# Nanobody substitutions against a bacterial metal-sulfur cluster assembly factor

The starting design is a 125-residue nanobody modelled against a bacterial metal-sulfur cluster assembly factor. Numbering is sequential along each chain, without an antibody numbering scheme.

Target: MPAESGAPPDAVWDALQRVTDPELPVSIVDLGMVYAVAVYEGGRVAIDLTFTSIGCPGMEMILEDVRAAIEAVPGVTDVAIEIVWSPPWTKARLTTRGRRLLQASGLSL

Starting design: EVQLVESGGGLVEAGGSLRLSCVASGLTFGRHAMAWFRQVPGQEREFVSHINAIGNIMYYADSVKGRFTISRDNAKNAMYLQMNELKPDDTAVYYCAALGEDRKYSTEEEDYDFWGQGTQVTVSS

Co-folded model of the target and the binder:
Amino acid sequence: MPAESGAPPDAVWDALQRVTDPELPVSIVDLGMVYAVAVYEGGRVAIDLTFTSIGCPGMEMILEDVRAAIEAVPGVTDVAIEIVWSPPWTKARLTTRGRRLLQASGLSL
Amino acid sequence: EVQLVESGGGLVEAGGSLRLSCVASGLTFGRHAMAWFRQVPGQEREFVSHINAIGNIMYYADSVKGRFTISRDNAKNAMYLQMNELKPDDTAVYYCAALGEDRKYSTEEEDYDFWGQGTQVTVSS
Repeated sequence: MPAESGAPPDAVWDALQRVTDPELPVSIVDLGMVYAVAVYEGGRVAIDLTFTSIGCPGMEMILEDVRAAIEAVPGVTDVAIEIVWSPPWTKARLTTRGRRLLQASGLSL
Repeated sequence: EVQLVESGGGLVEAGGSLRLSCVASGLTFGRHAMAWFRQVPGQEREFVSHINAIGNIMYYADSVKGRFTISRDNAKNAMYLQMNELKPDDTAVYYCAALGEDRKYSTEEEDYDFWGQGTQVTVSS
């Protein structure tokens, strides 16, 4: 049994933290857009993403960036991304850091 | 005292579904990553699935991918395992386990600090 097969879940999460919204100066993680990450032994990764009601979403650009970021993680063999709308995104999903960054950019929250 | 109590096991026909629950007390539940393990008598415990403390990062053993879904509700101090498309090979005692606050992820049973008593799942053909 291989001791180090597949991708570590923390490495997948760290990769997502580097993906930013093209309209907002904040990572998609800090925007609360990542609802779930499932990592499978063997390297399959499934990601549930949503989109904010703040500003205009660059949906295709974000999806491409997420796929590229996750595919670059050693051990990942496949990436599936599902866009989920339930529960609806609200500003309560912003992390403390995300809220601070949006407020610093002039958004009223 | 930390207690993890599993429920929801039982007898089910192949192809059927069960939902296991694990209710925790005696710890700050939302600060602990959680896992399900299973054990067939005479064998070592086998890792099944893991969920981080927040509940948004999940990891699954290859043997259960696509069939099982782990989740948690931190407001209820509960973790769940939805088991679909059950097979006779899924027959085992299923254990809820919790990591200490200083560790975020592991598939190794030795790393888990707290354990439930187990609930039996039996899948008939």

The nanobody's CDR2 and adjoining framework lie along a target strand, with backbone hydrogen bonds from N56 to target V37, M58 to target V37 and V39, and Y60 to target V39 and E41. I57 rests against target W13 and V37, and Y59 against target P9, V39 and E41. Y60 and K65 contact target Y40, D62 meets target E41, and Y105 in CDR3 touches target P9.

Nothing here is measured: the structures are computed, and each effect on binding reflects a prediction model's assessment of the interface. All substitutions are in the nanobody, and each trial is built on and compared with the running best.

## Trial 1: M58L+Y59R+Y105F

M58L+Y59R+Y105F ranks far lower than the starting design, and the model cannot place it reliably. Arginine brings a flexible, charged chain to the site where Y59 covers nonpolar target P9 and V39. That mismatch is a plausible cause, but the three substitutions are not separated.

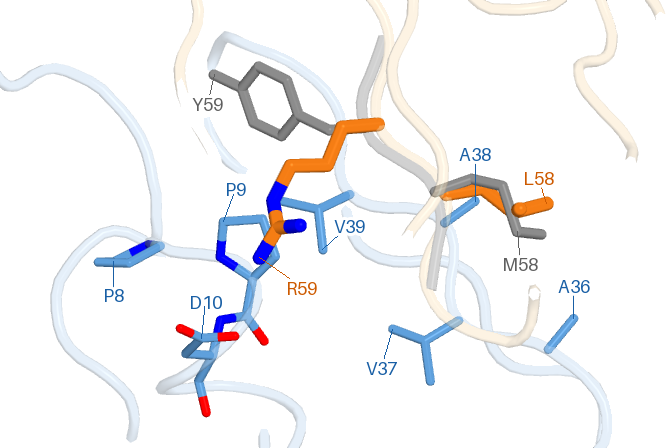
Y59R and M58L are overlaid on the earlier pose near target P9 and A36–V39, with old side chains gray, new ones orange and target residues blue. These views use one predicted model apiece and draw its polar contacts as dashes; a bond that most other predictions lack is treated as absent in the text.

## Trial 2: Y59T+Y105D

With Y59T+Y105D, predicted affinity is much lower and the pose becomes uncertain. Both rings that met target P9 are gone. Threonine is short and aspartate is charged, so neither is likely to replace that nonpolar contact.

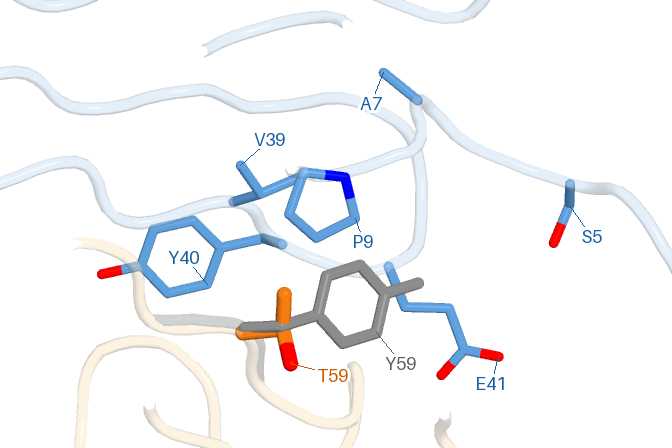
Y59T is overlaid on the earlier pose beside target P9, V39 and E41.

## Trial 3: N56L+Y59M+Y105M

N56L+Y59M+Y105M is predicted to be severely damaging, leaving no dependable pose. Leucine could in principle keep the backbone bond from position 56 to target V37. The methionines are hydrophobic but lack flat rings, hinting that hydrophobicity alone is insufficient around target P9.

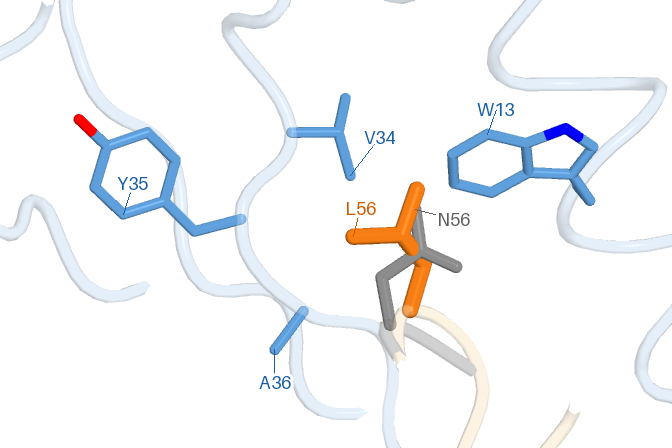
N56L is overlaid on the earlier pose near target W13 and V34–A36.

## Trial 4: N56Y+I57L+M58V

The modelled interface deteriorates sharply with N56Y+I57L+M58V, and no clear placement emerges. These consecutive residues pair with target V37 and V39 and contact target W13. Reshaping them together may disturb the strand pairing, although no single substitution can be blamed.

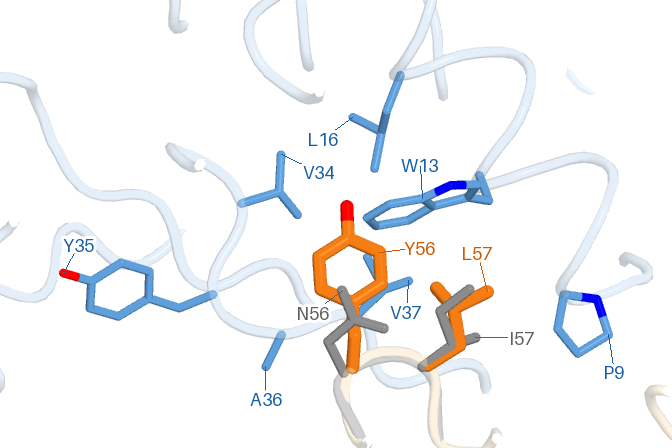
N56Y and I57L are overlaid on the earlier pose near target P9, W13 and V37.

## Trial 5: M58D+Y105W

M58D+Y105W is far less likely to bind, by the model, which finds no convincing arrangement. Aspartate is a poor strand former and could weaken the backbone bonds to target V37 and V39. Alternatively, tryptophan may be too bulky beside target P9.

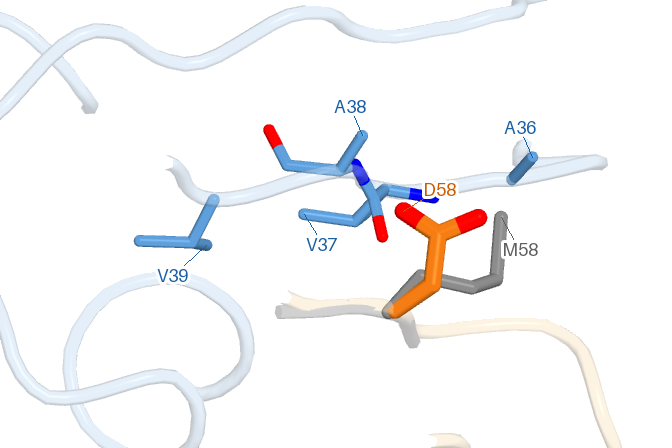
M58D is overlaid on the earlier pose alongside target A36–V39.

## Trial 6: Y59G

Y59G alone ranks far lower, with the pose again unresolved. Glycine removes the side chain that contacts target P9, V39 and E41, and loosens the backbone between hydrogen-bonded M58 and Y60. Losing Y59 may therefore also account for much of the decline in trials 1 to 3.

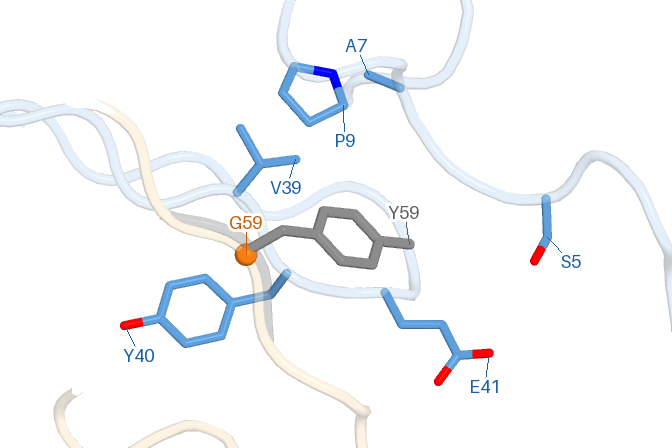
Y59G is overlaid on the earlier pose near target P9, V39 and E41.

## Trial 7: I57Y+Y105F

I57Y+Y105F is predicted to be advantageous and becomes the running best. Y57 keeps target V37, gives up target W13 and gains target P9 and V39, while Y59 now touches only target V39 and E41. F105 retains the contact with target P9 without a hydroxyl. Either substitution could suit this nonpolar patch, and their contributions are not separated.

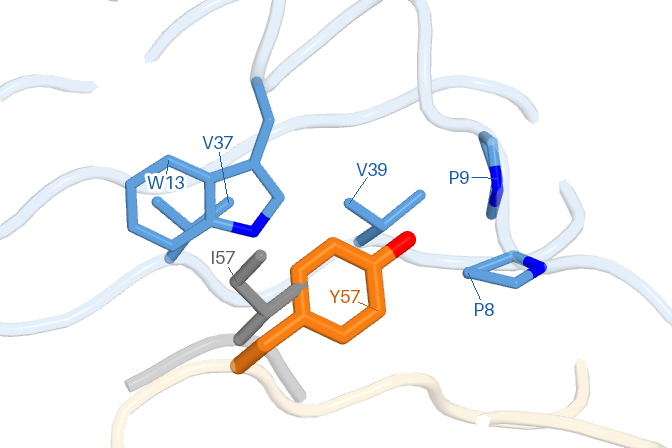
I57Y is shown among target P9, W13, V37 and V39.

## Trial 8: F105I

Predicted affinity is lower with F105I. Isoleucine still reaches target P9, so the contact partner does not explain the loss. A flat aromatic face probably fits the proline ring better than a branched chain does, and F105 stays.

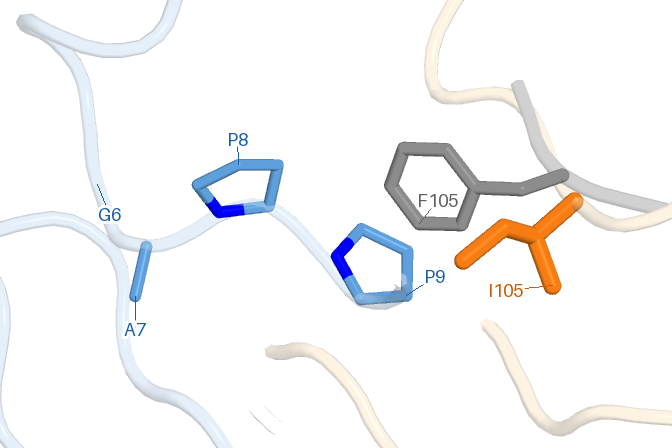
F105I is shown beside target G6–P9.

## Trial 9: Y59R+F105G+T107Q

Y59R+F105G+T107Q is predicted to be highly damaging and cannot be positioned with confidence. It removes the Y59 ring from target V39 and E41 and the F105 ring from target P9. T107 only grazes target A3 and E4, so the lost rings are the likelier cause.

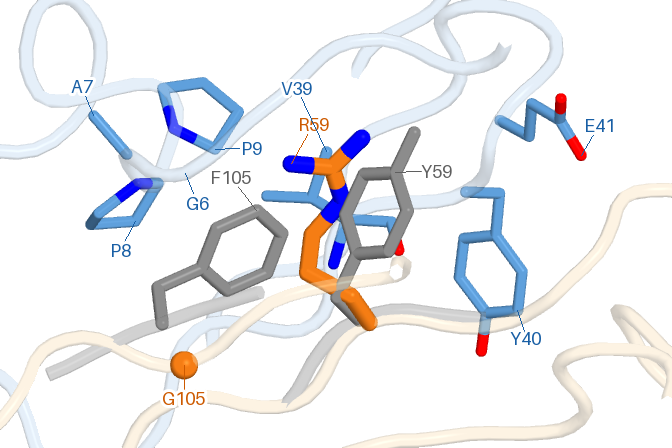
Y59R and F105G are overlaid on the earlier pose near target P9, V39 and E41.

## Trial 10: F105I+S106N

F105I+S106N ranks far below the running best, and its placement is unreliable. The fall exceeds that for F105I alone, implicating S106N in this background. S106 has no persistent target contact, so an effect on CDR3 shape is possible, but the contacts offer no explanation.

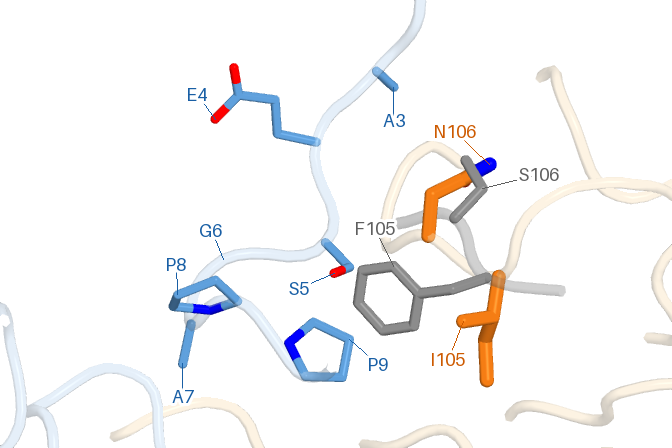
F105I and S106N are shown near target A3–P9.

## Trial 11: Y57I+G100L+F105Y

By the model, Y57I+G100L+F105Y is less likely to bind. I57 contacts target W13 in place of target P9, V37 and V39, while Y105 remains against target P9. Position 100 in CDR3 makes no lasting contact with either side chain. Undoing trial 7 plausibly explains the decline, though G100L may contribute.

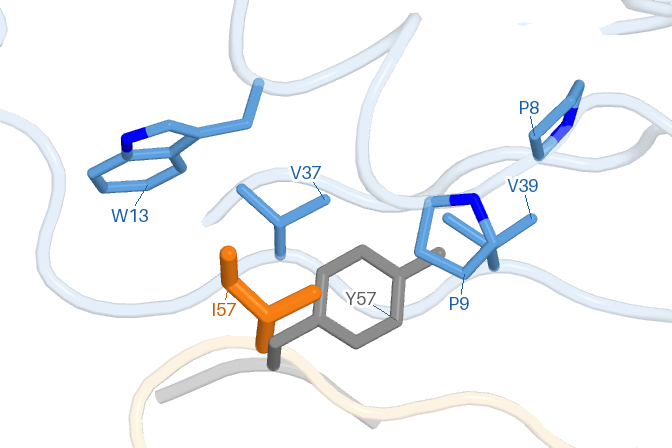
Y57I is shown among target P9, W13, V37 and V39.

## Trial 12: Y59D+F105Y

Y59D+F105Y makes the modelled interface deteriorate greatly, with no trustworthy pose. Tyrosine at 105 is compatible with a defined pose in earlier designs, which directs suspicion to Y59D. Aspartate offers little nonpolar surface to target V39 and may be repelled by target E41.

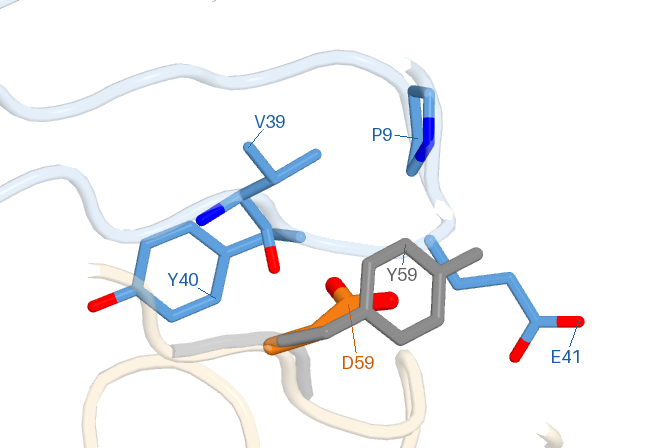
Y59D is overlaid on the earlier pose near target P9, V39 and E41.

## Trial 13: Y59F

Y59F ranks higher and is carried forward, joining Y57 and F105. The ring keeps target V39 and E41 and adds target G6. The hydroxyl is thus dispensable here, and its removal may let the ring settle closer. In this design, Y57 also hydrogen bonds to the backbone of target A7, N56 touches target W13, and M58 touches target A38.

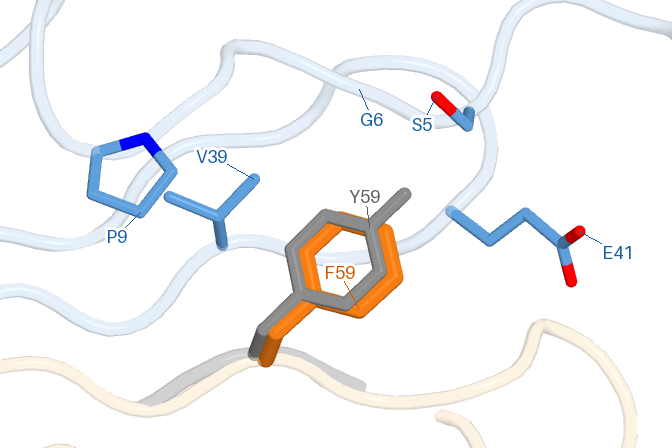
Y59F is shown beside target G6, V39 and E41.

## Trial 14: Y57N+F59Y+F105L

Predicted affinity is far lower for Y57N+F59Y+F105L, whose orientation is left in doubt. Short, polar asparagine is unlikely to replace Y57 against target P9, V37 and V39 or reach target A7. Leucine removes another ring from target P9. These changes probably matter more than F59Y, which reverses the preceding gain but restores a residue that supports a pose.

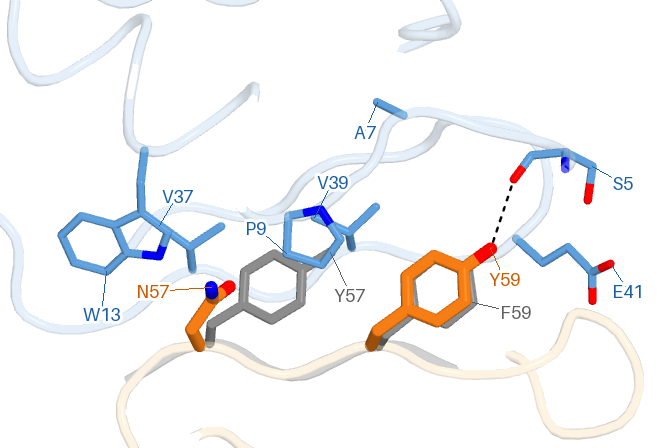
F59Y and Y57N are shown near target A7, P9, V37, V39 and E41.

## Trial 15: N56I+M58W

N56I+M58W is much less likely to bind, by the model, and yields no settled pose. N56 lies against target W13 and M58 against target A38, and both make backbone bonds to the target strand. Branched isoleucine or bulky tryptophan may hinder that close approach.

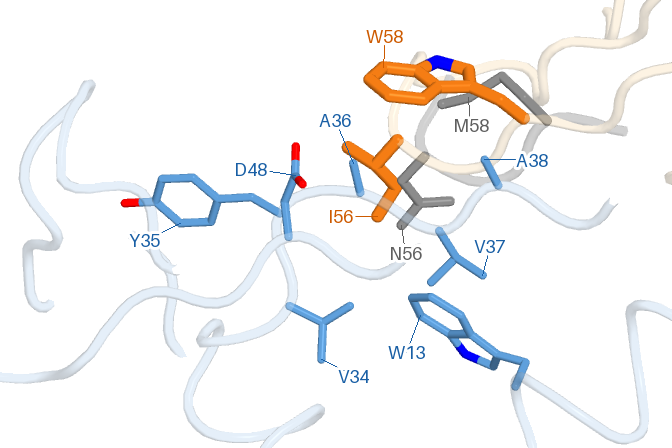
M58W and N56I are shown near target W13 and V34–A38.

## Trial 16: A53S

A53S is predicted to be tolerated, ranking about level with the running best, and is not retained. Neither side chain at this CDR2 position makes sustained contact with the target, consistent with an added hydroxyl having little effect.

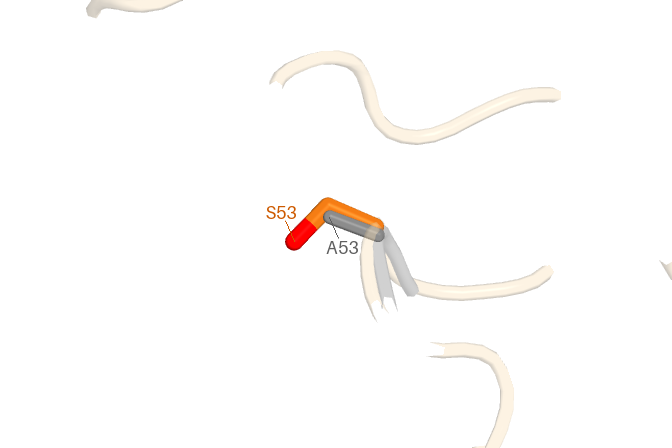
A53S is shown with no target residue close enough to be drawn.

## Trial 17: Y57L+F59Y+L99D

The modelled interface improves with Y57L+F59Y+L99D, which becomes the running best. L57 gives up target V39 and the bond to target A7, but reaches target W13 while keeping target P9 and V37. Y59 exchanges target G6 for P9 and keeps target V39 and E41. The smaller leucine may leave room for both residues to meet the proline. Position 99 in CDR3 has no stable target contact before or after, so any contribution from L99D is unexplained.

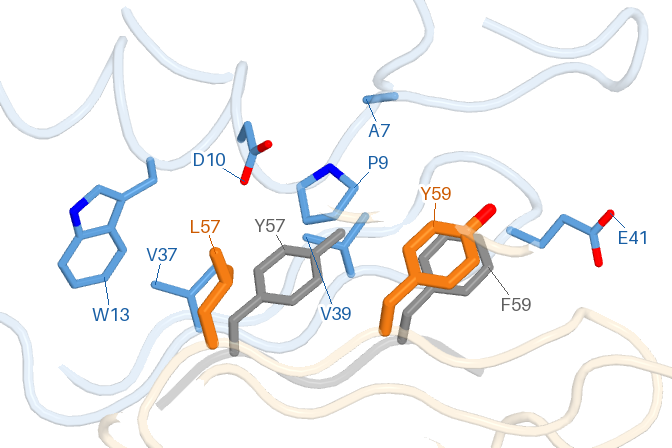
Y57L and F59Y are shown among target P9, W13, V37, V39 and E41.

## Final design

The design from trial 17 is the overall best, carrying I57L+L99D+Y105F relative to the start. It ranks far higher than the starting design, and its interface is predicted with confidence. The backbone pairing is preserved, and F105 both contacts target P9 and forms a backbone hydrogen bond with target D10.

Final design: EVQLVESGGGLVEAGGSLRLSCVASGLTFGRHAMAWFRQVPGQEREFVSHINAIGNLMYYADSVKGRFTISRDNAKNAMYLQMNELKPDDTAVYYCAADGEDRKFSTEEEDYDFWGQGTQVTVSS

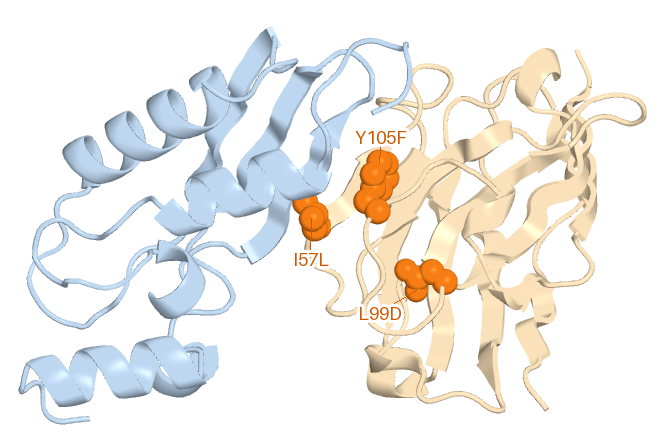
The final complex is shown with the target pale blue, the nanobody pale orange and side chains that differ from the start as orange spheres.

## What the predictions favor against this target

The predictions favor a binder that pairs its backbone with target V37, V39 and E41 through positions 56, 58 and 60. N56 and M58 are best retained: every variant replacing either ranks far lower, although always with other substitutions present. Framework Y60, D62 and K65 contact target Y40 and E41, but their alternatives are untested.

Beside this strand, the favored side chains cover the nonpolar patch of target P9, W13, V37 and V39. Position 59 has the clearest preference, for an aromatic ring: phenylalanine ranks higher alongside Y57, while tyrosine accompanies L57 in the best design. Position 57 suits leucine or tyrosine, each favored as part of a combination. Position 105 favors an aromatic face against target P9, with phenylalanine ranking above isoleucine.

The predictions argue against small, charged or nonaromatic residues at 59 and against removing the ring at 105. With less certainty, they also disfavor a short polar residue at 57 and asparagine at 106.